# Side-chain chemistry at a minibinder interface with a DUF4087 protein

The starting design is an 86-residue helical minibinder that lays its third helix across a loop-rich face of a DUF4087 domain-containing protein from Pseudomonadota. The preceding loop and the fourth helix supply flanking contacts.

Target sequence: MGKSVLYKRCASASASTASGDKSAAGQAENRCGWLVNPTPGNWWLVDKDAMWVFATQGNAEGAVAAGMDKLPDFDPTQYVNSNGNYGYGCACVKLITDPATRTVKSITGGKTLPLATCRKDKSLPAESKL

Starting binder sequence: MTKEELLKKIEEVAKEFEKAGVDKEKVEKFYIMAKNAVENGKPSNYKLDKMYIMMLEKLPKKEMKKLSEKFMELDRLEIEYYKAQQ

The predicted pose of the binder on its target:
Amino acid sequence: MGKSVLYKRCASASASTASGDKSAAGQAENRCGWLVNPTPGNWWLVDKDAMWVFATQGNAEGAVAAGMDKLPDFDPTQYVNSNGNYGYGCACVKLITDPATRTVKSITGGKTLPLATCRKDKSLPAESKL
Amino acid sequence: MTKEELLKKIEEVAKEFEKAGVDKEKVEKFYIMAKNAVENGKPSNYKLDKMYIMMLEKLPKKEMKKLSEKFMELDRLEIEYYKAQQ
């Protein structure tokens, strides 16, 4: 059920641009939620819709998003070190996705948000689940 | 492991990225960031990991796998080094 709703939304957005323009899933999206780097080489954004994967450890065939330098740097007081020097923060990220695989092709921008913003957002998973 | 051994490992990993065709400016930024963390006694964090992923950008998948293994080895050594400093 959740997959078909998410897929239908992404396909609907891409269908209007399929003729004469760029292929589906080529438009930048602004997505806000938990920007997570839980272990080396693993990066994703968890928003209200899905987990959007930028990179995964040890999978040479996995997605490696372009533009990782566009990800914002957090104020140390607004970053949770859940695993040593790794962890998560709250951010909005402009990204181009492949919605079929829930991966990120490129990152075109981003900004940090206070942790309180994601903590108060009931559409996001609880921190304990990150 | 000693500070000098860790610094040498950082240099070796940086050279592997350069040999794989990573842009020299990106490799230099990675090297400087990693080296400064060790010299200042501050462990690497997500910022170094971000630089690592950025260096994989546009590389052939075979090279990405090889360099990923090199970076994971460096990360383990760095963790062990900082644990020993406590």
């Amino acid at each position: 059920m959740g997959k078909s709703v998410l897929y239908k939304r992404c396909a609907s957005a891409s269908a209007s641009t399929a003729s004469g323009d760029k292929s589906a899933a080529g438009q930048a999206e602004n997505r806000c939620g938990w920007l997570v780097n839980p272990t080396p080489g693993n990066w994703w954004l968890v928003d209200k819709d899905a987990m959007w994967v930028f990179a995964t450890q040890g999978n040479a065939e996995g997605a490696v998003a372009a533009g990782m330098d566009k990800l914002p740097d957090f104020d140390p007081t607004q970053y949770v070190n859940s695993n040593g020097n790794y962890g998560y923060g709250c951010a909005c990220v402009k990204l181009i996705t492949d919605p079929a695989t829930r991966t990120v092709k490129s990152i075109t921008g981003g900004k940090t948000l206070p942790l309180a913003t994601c903590r108060k957002d009931k559409s996001l998973p609880a921190e304990s689940k990150l | 492991m000693t500070k000098e051994e860790l610094l040498k490992k950082i240099e070796e990993v940086a050279k592997e990225f350069e040999k794989a065709g990573v842009d020299k400016e990106k490799v230099e930024k990675f090297y400087i960031m990693a080296k400064n963390a060790v010299e200042n006694g501050k462990p690497s964090n997500y910022k170094l990991d971000k630089m690592y992923i950025m260096m994989l950008e546009k590389l052939p998948k075979k090279e990405m796998k090889k360099l990923s293994e090199k970076f994971m080895e460096l990360d383990r050594l760095e963790i062990e080094y900082y644990k020993a400093q406590q």

All structures and binding effects here are computed predictions, which experiments might not bear out. Each variant is compared with the template, the best design up to that point. Residues belong to the binder unless labelled as the target's.

## The middle of helix 3

Lys50Phe replaces a lysine that lies against target Trp43, Met68 and Leu71, hydrogen-bonds to that leucine's backbone and forms a salt bridge with target Asp73. The variant is predicted to bind far worse. No reliable pose emerges, plausibly because a phenyl ring can make neither polar interaction.

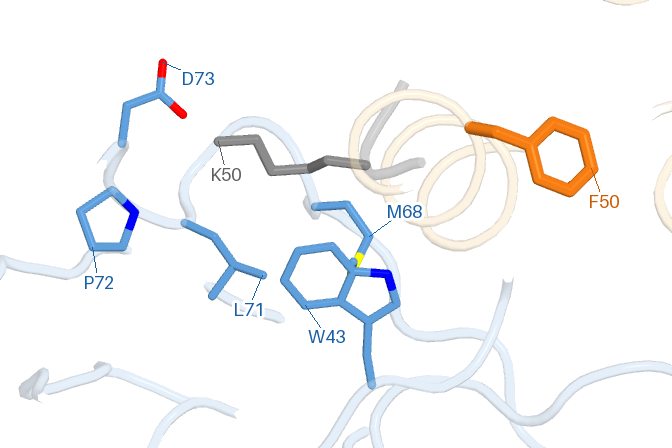
Lys50Phe laid onto the template's pose, with the old side chain gray, the new one orange, and target Trp43, Met68, Leu71 and Asp73 blue. Only one of the repeated predictions is pictured each time, with dashes for its possible hydrogen bonds; a bond that most other predictions lack is treated as absent in the text.

Asp49Tyr+Ile53Leu alters neighboring helical turns. Asp49 hydrogen-bonds to target Asn37, Trp43 and the Gly41 backbone while touching target Pro40 and Tyr86; Ile53 rests on target Gly41, Ala55 and Met68. The pair is expected to reduce affinity sharply. The binder cannot be placed reliably, perhaps because tyrosine crowds the polar site, although leucine may contribute.

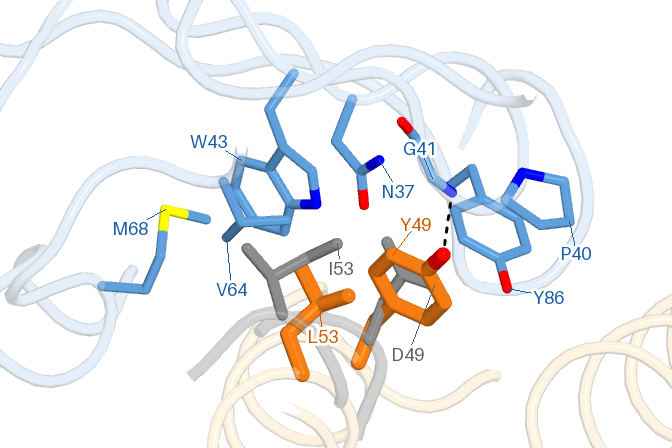
Asp49Tyr+Ile53Leu beside target Asn37, Gly41, Trp43 and Met68.

## The flanking loops and the Trp43 site of the target

Ser44Leu changes a loop residue whose backbone hydrogen-bonds to target Asn85. Predicted binding is about the same, and the template stays. Leu44 finds no steady partner and helix 4 loses contacts with target Val64 and Pro40, suggesting some tolerance at the margins.

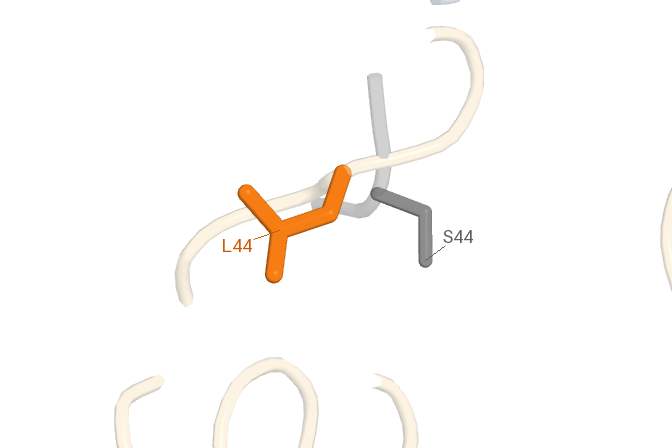
Ser44Leu, with the old binder laid onto the new pose and no target residue close enough to draw.

Asp49Asn+Leu59Gln neutralizes the aspartate bonded to target Asn37 and Trp43 and replaces a loop leucine with no stable target contact. This variant is expected to be a much weaker binder. It has no dependable pose. Asparagine swaps an acceptor oxygen for a donor group, which may disrupt the hydrogen bonds, but its effect is not isolated.

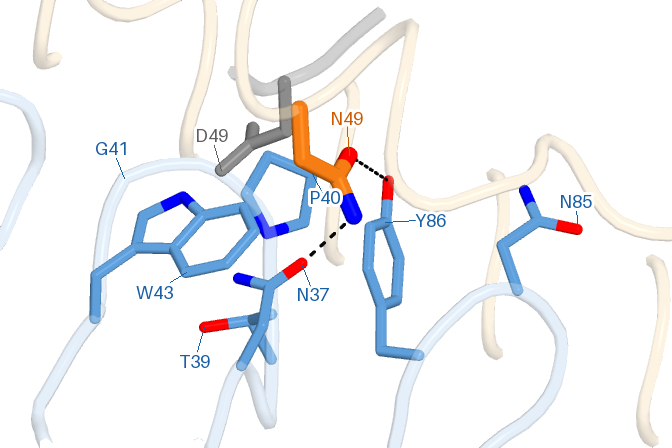
Asp49Asn among target Asn37, Pro40, Gly41 and Trp43.

Lys61Arg concerns a helix 4 lysine that touches target Ala60 and Glu61 and bonds to the latter's backbone. Expected affinity is essentially unchanged, and the mutation is not kept. Arginine bonds instead to the backbones of target Asn59 and Ala60, apparently an even exchange.

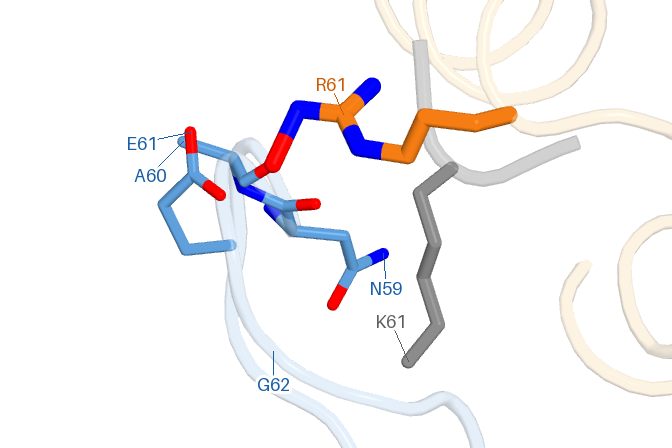
Lys61Arg near target Asn59, Ala60 and Glu61.

Lys50Arg lengthens the side chain that reaches target Leu71 and Asp73. The variant is predicted to bind better and becomes the template. Arginine retains the salt bridge and backbone bond and adds a bond to the backbone of target Pro72, while Met54 gains contact with target Met68. The guanidinium group's extra donors may outweigh contacts lost elsewhere with target Val64 and Gly67.

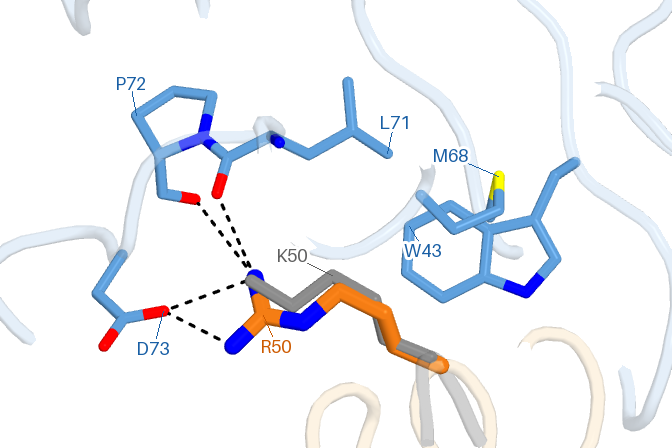
Lys50Arg with target Trp43, Leu71, Pro72 and Asp73.

## The later turns of helix 3 and adjacent helix 4

Tyr52Asp replaces a ring that only grazes target Gly41. A large reduction in affinity is expected. No credible pose remains; the ring may support the binder's fold, or another carboxylate near Asp49 may be unfavorable.

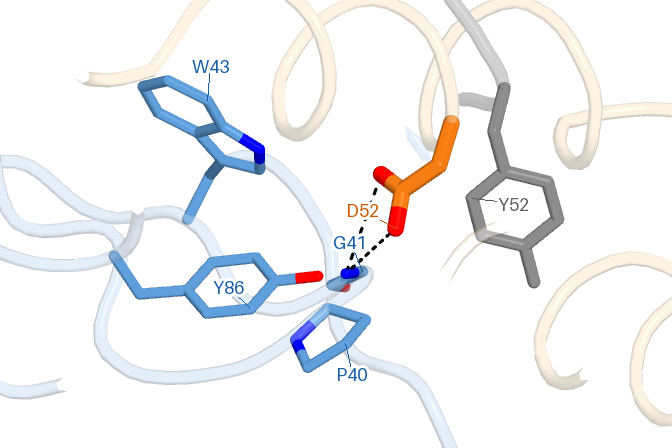
Tyr52Asp near target Pro40, Gly41, Trp43 and Tyr86.

Tyr52Phe+Phe71Met removes that tyrosine's hydroxyl and replaces a ring that brushes target Pro40. The variant is predicted to bind far worse. Phe52 still grazes target Gly41 and Met71 has no steady target contact, small differences that do not explain the result.

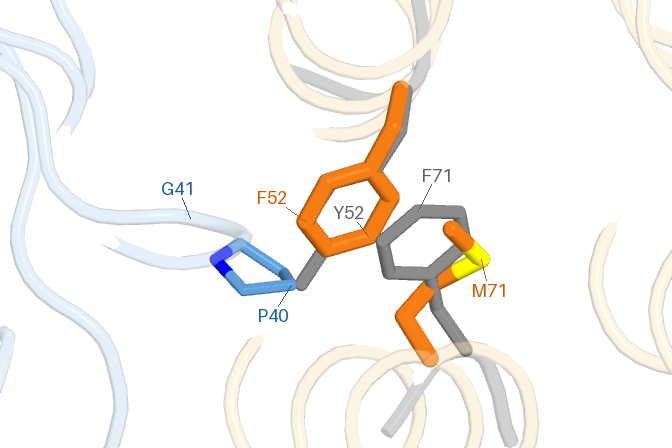
Tyr52Phe+Phe71Met beside target Pro40 and Gly41.

Glu57Phe+Met64Lys changes a glutamate resting on target Ala66 and a methionine that scarcely reaches target Val64. The pair is expected to enhance affinity and is carried forward. Phe57 covers target Gly62, Ala65 and Ala66, while Lys64 only skims target Asn59. Among other shifts, Ile53 trades target Ala55 for target Trp43 and Ala65. The small target residues probably offer a shallow nonpolar surface suited to a ring, though neither mutation is tested alone.

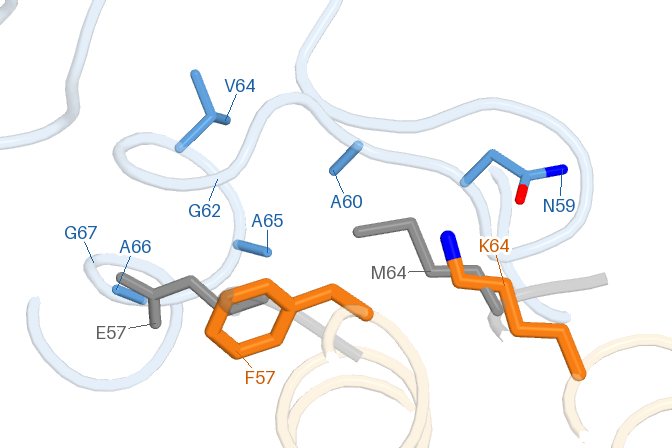
Glu57Phe+Met64Lys with target Asn59, Gly62, Ala65 and Ala66.

## The early turns of helix 3

Asp49Ser shortens the residue bonded to target Asn37, Gly41 and Trp43. The result is expected to be a far weaker binder. Serine still bonds to target Asn37 and Trp43, but its backbone partner becomes target Pro40, and contacts with target Gly58 and Ala66 are lost further along the helix. Hydrogen bonding alone seems insufficient without the carboxylate's charge or reach.

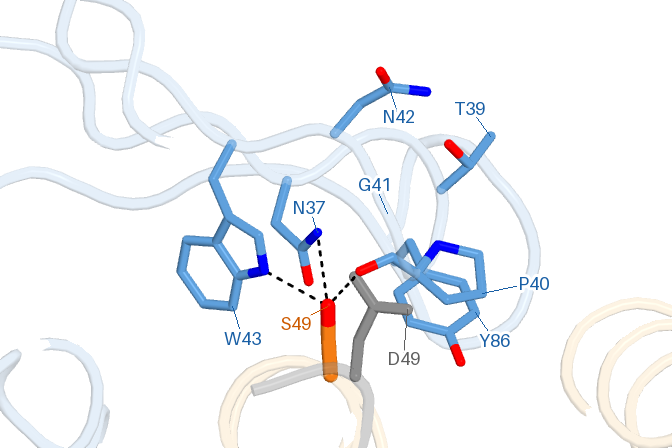
Asp49Ser among target Asn37, Pro40, Gly41 and Trp43.

Ser44Asn+Tyr46Arg+Arg50Lys+Lys61Glu spans the interface. In the template, Tyr46 touches target Asn37, Trp43, Asp73, Phe74 and Tyr79 and bonds to that phenylalanine's backbone, while Arg50 engages target Leu71, Pro72 and Asp73. Ser44 brushes target Asn85, and Lys61 now lacks a steady partner.

The combination is predicted to bind better and becomes the template. Arg46 lies against target Trp43, Tyr79 and Tyr86 and bonds to the backbone of target Asn85. Asn45 gains a bond to target Asn85 and contact with target Tyr86. Lys50 keeps the salt bridge but gives up target Pro72, and Asn44 and Glu61 make no lasting contact. Cation–π attraction between Arg46 and the aromatic rings could contribute, but the gain belongs to the whole set.

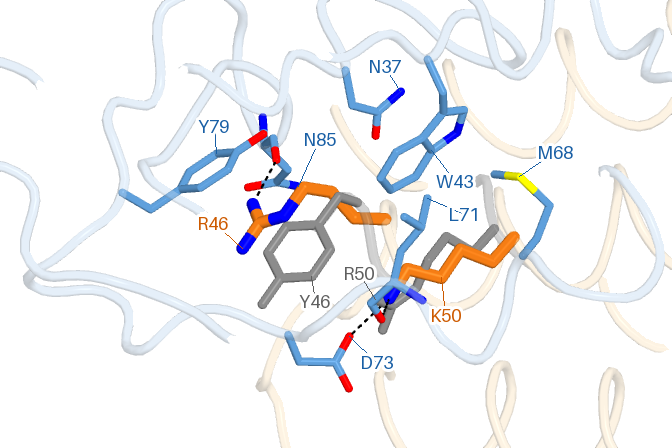
Tyr46Arg+Arg50Lys with target Trp43, Asp73, Tyr79 and Asn85.

Met51Glu introduces a charge where methionine has no stable target contact. Predicted affinity stays about level, and the template is retained. Glutamate also finds no partner, consistent with a position outside the interface.

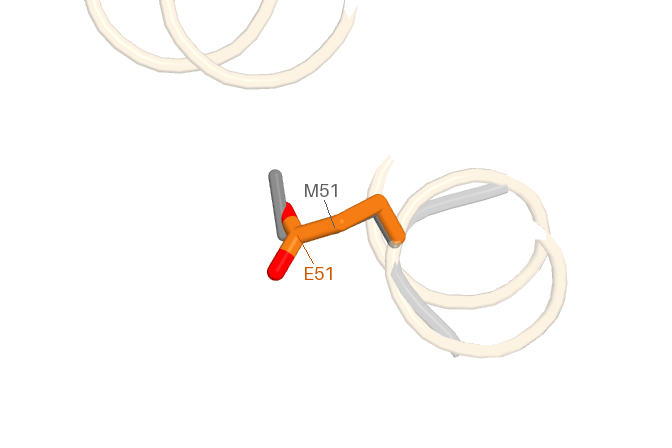
Met51Glu, with no target residue near enough to show.

Asp49Met puts a nonpolar chain in place of the carboxylate bonded to target Asn37, Gly41 and Trp43. It is expected to reduce affinity greatly. Methionine touches target Pro40, Gly41 and Trp43 without hydrogen bonding, probably leaving their polar groups unsatisfied. A new bond from Lys64 to target Asn59 does not compensate.

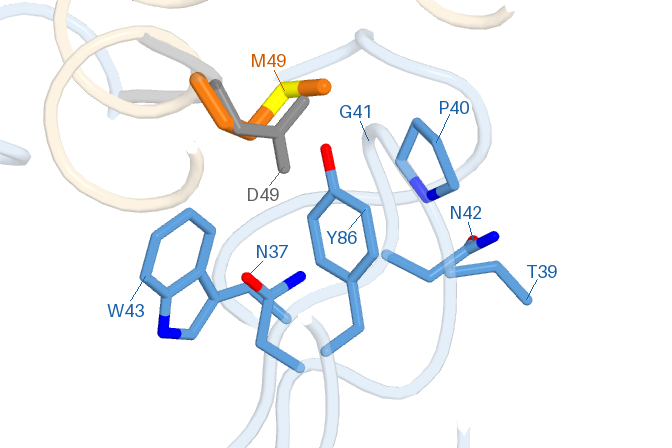
Asp49Met beside target Asn37, Pro40, Gly41 and Trp43.

Asn45Phe+Arg46Trp+Asp49Trp+Tyr52Thr replaces both residues bonded to target Asn85, the hydrogen-bonded aspartate, and a tyrosine now resting on target Gly58. The variant is predicted to bind much worse. No trustworthy pose is found. Bulky rings may overwhelm this polar network, although individual effects cannot be separated.

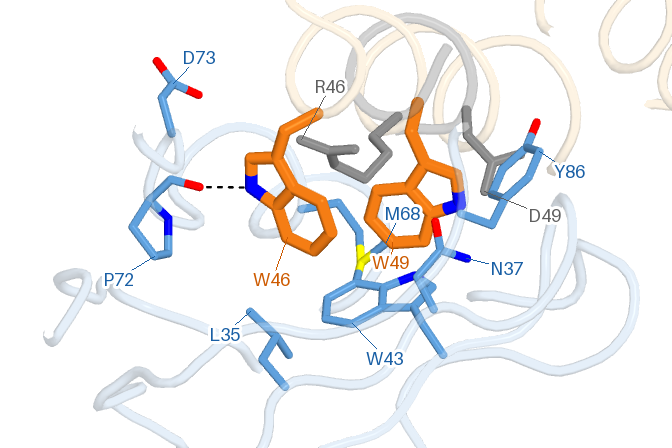
Arg46Trp+Asp49Trp near target Asn37, Trp43, Asp73 and Tyr86.

Arg46Met removes the charge lying against target Trp43, Tyr79 and Tyr86. This variant is expected to be a weaker binder. Methionine contacts target Asn37, Trp43, Phe74 and Tyr79 but loses the bond to target Asn85, suggesting that arginine supplies more than nonpolar packing.

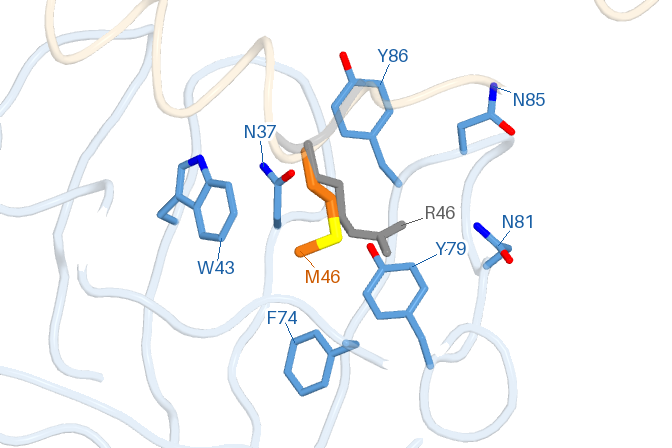
Arg46Met among target Trp43, Phe74, Tyr79 and Asn85.

## The target loop around Gly58

Leu56Lys+Glu78Leu changes a leucine lying on target Gly58 and a helix 4 glutamate without a steady target partner. The pair is expected to enhance affinity and is kept. Lys56 preserves the leucine's contact and adds hydrogen bonds to target Asn59 and the backbones of target Gln57 and Gly58. Leu78 stays clear of the target, and packing shifts a little elsewhere. Lysine's amine probably suits the loop's exposed oxygens, though an indirect contribution from Leu78 remains possible.

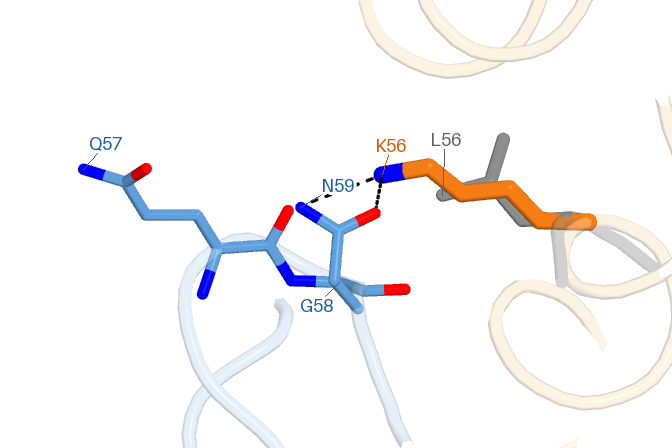
Leu56Lys with target Gln57, Gly58 and Asn59.

## The interface as a whole

This last variant is the best overall and is predicted to bind far better than the starting design, with a confidently modelled interface. It carries Ser44Asn+Tyr46Arg+Leu56Lys+Glu57Phe+Lys61Glu+Met64Lys+Glu78Leu, position 50 having returned to lysine.

Final binder sequence: MTKEELLKKIEEVAKEFEKAGVDKEKVEKFYIMAKNAVENGKPNNRKLDKMYIMMKFKLPEKEKKKLSEKFMELDRLLIEYYKAQQ

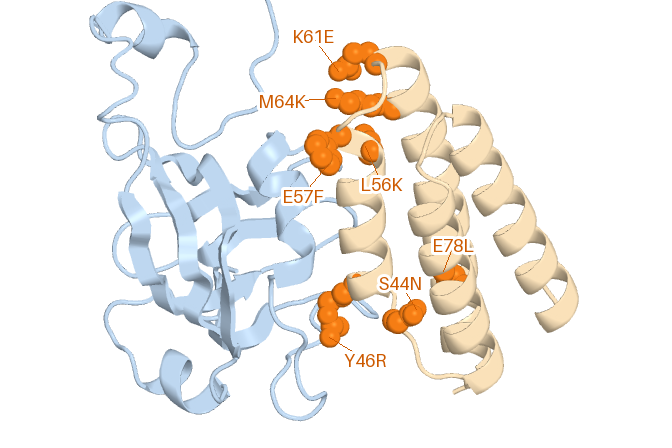
The final complex, with the target pale blue, the binder pale orange and side chains that differ from the start as orange spheres.

The predictions favor an interface carried by helix 3. At its center, Asp49 bonds to target Asn37, Gly41 and Trp43, and lysine or arginine at position 50 pairs with target Asp73. Arginine is preferred to methionine at position 46, among the target's aromatic rings. Further along, the favored combinations place Lys56 at the target's Gly58 loop and Phe57 over target Gly62, Ala65 and Ala66, with nonpolar Ile53 and Met54 against target Met68.

Positions 44, 51 and 61 tolerate the substitutions tried. The changes to avoid are replacing Asp49, which fares badly in every variant that does so, exchanging the positive charge at position 46 or 50 for a nonpolar side chain, and treating Tyr52 as dispensable because its target contact is slight.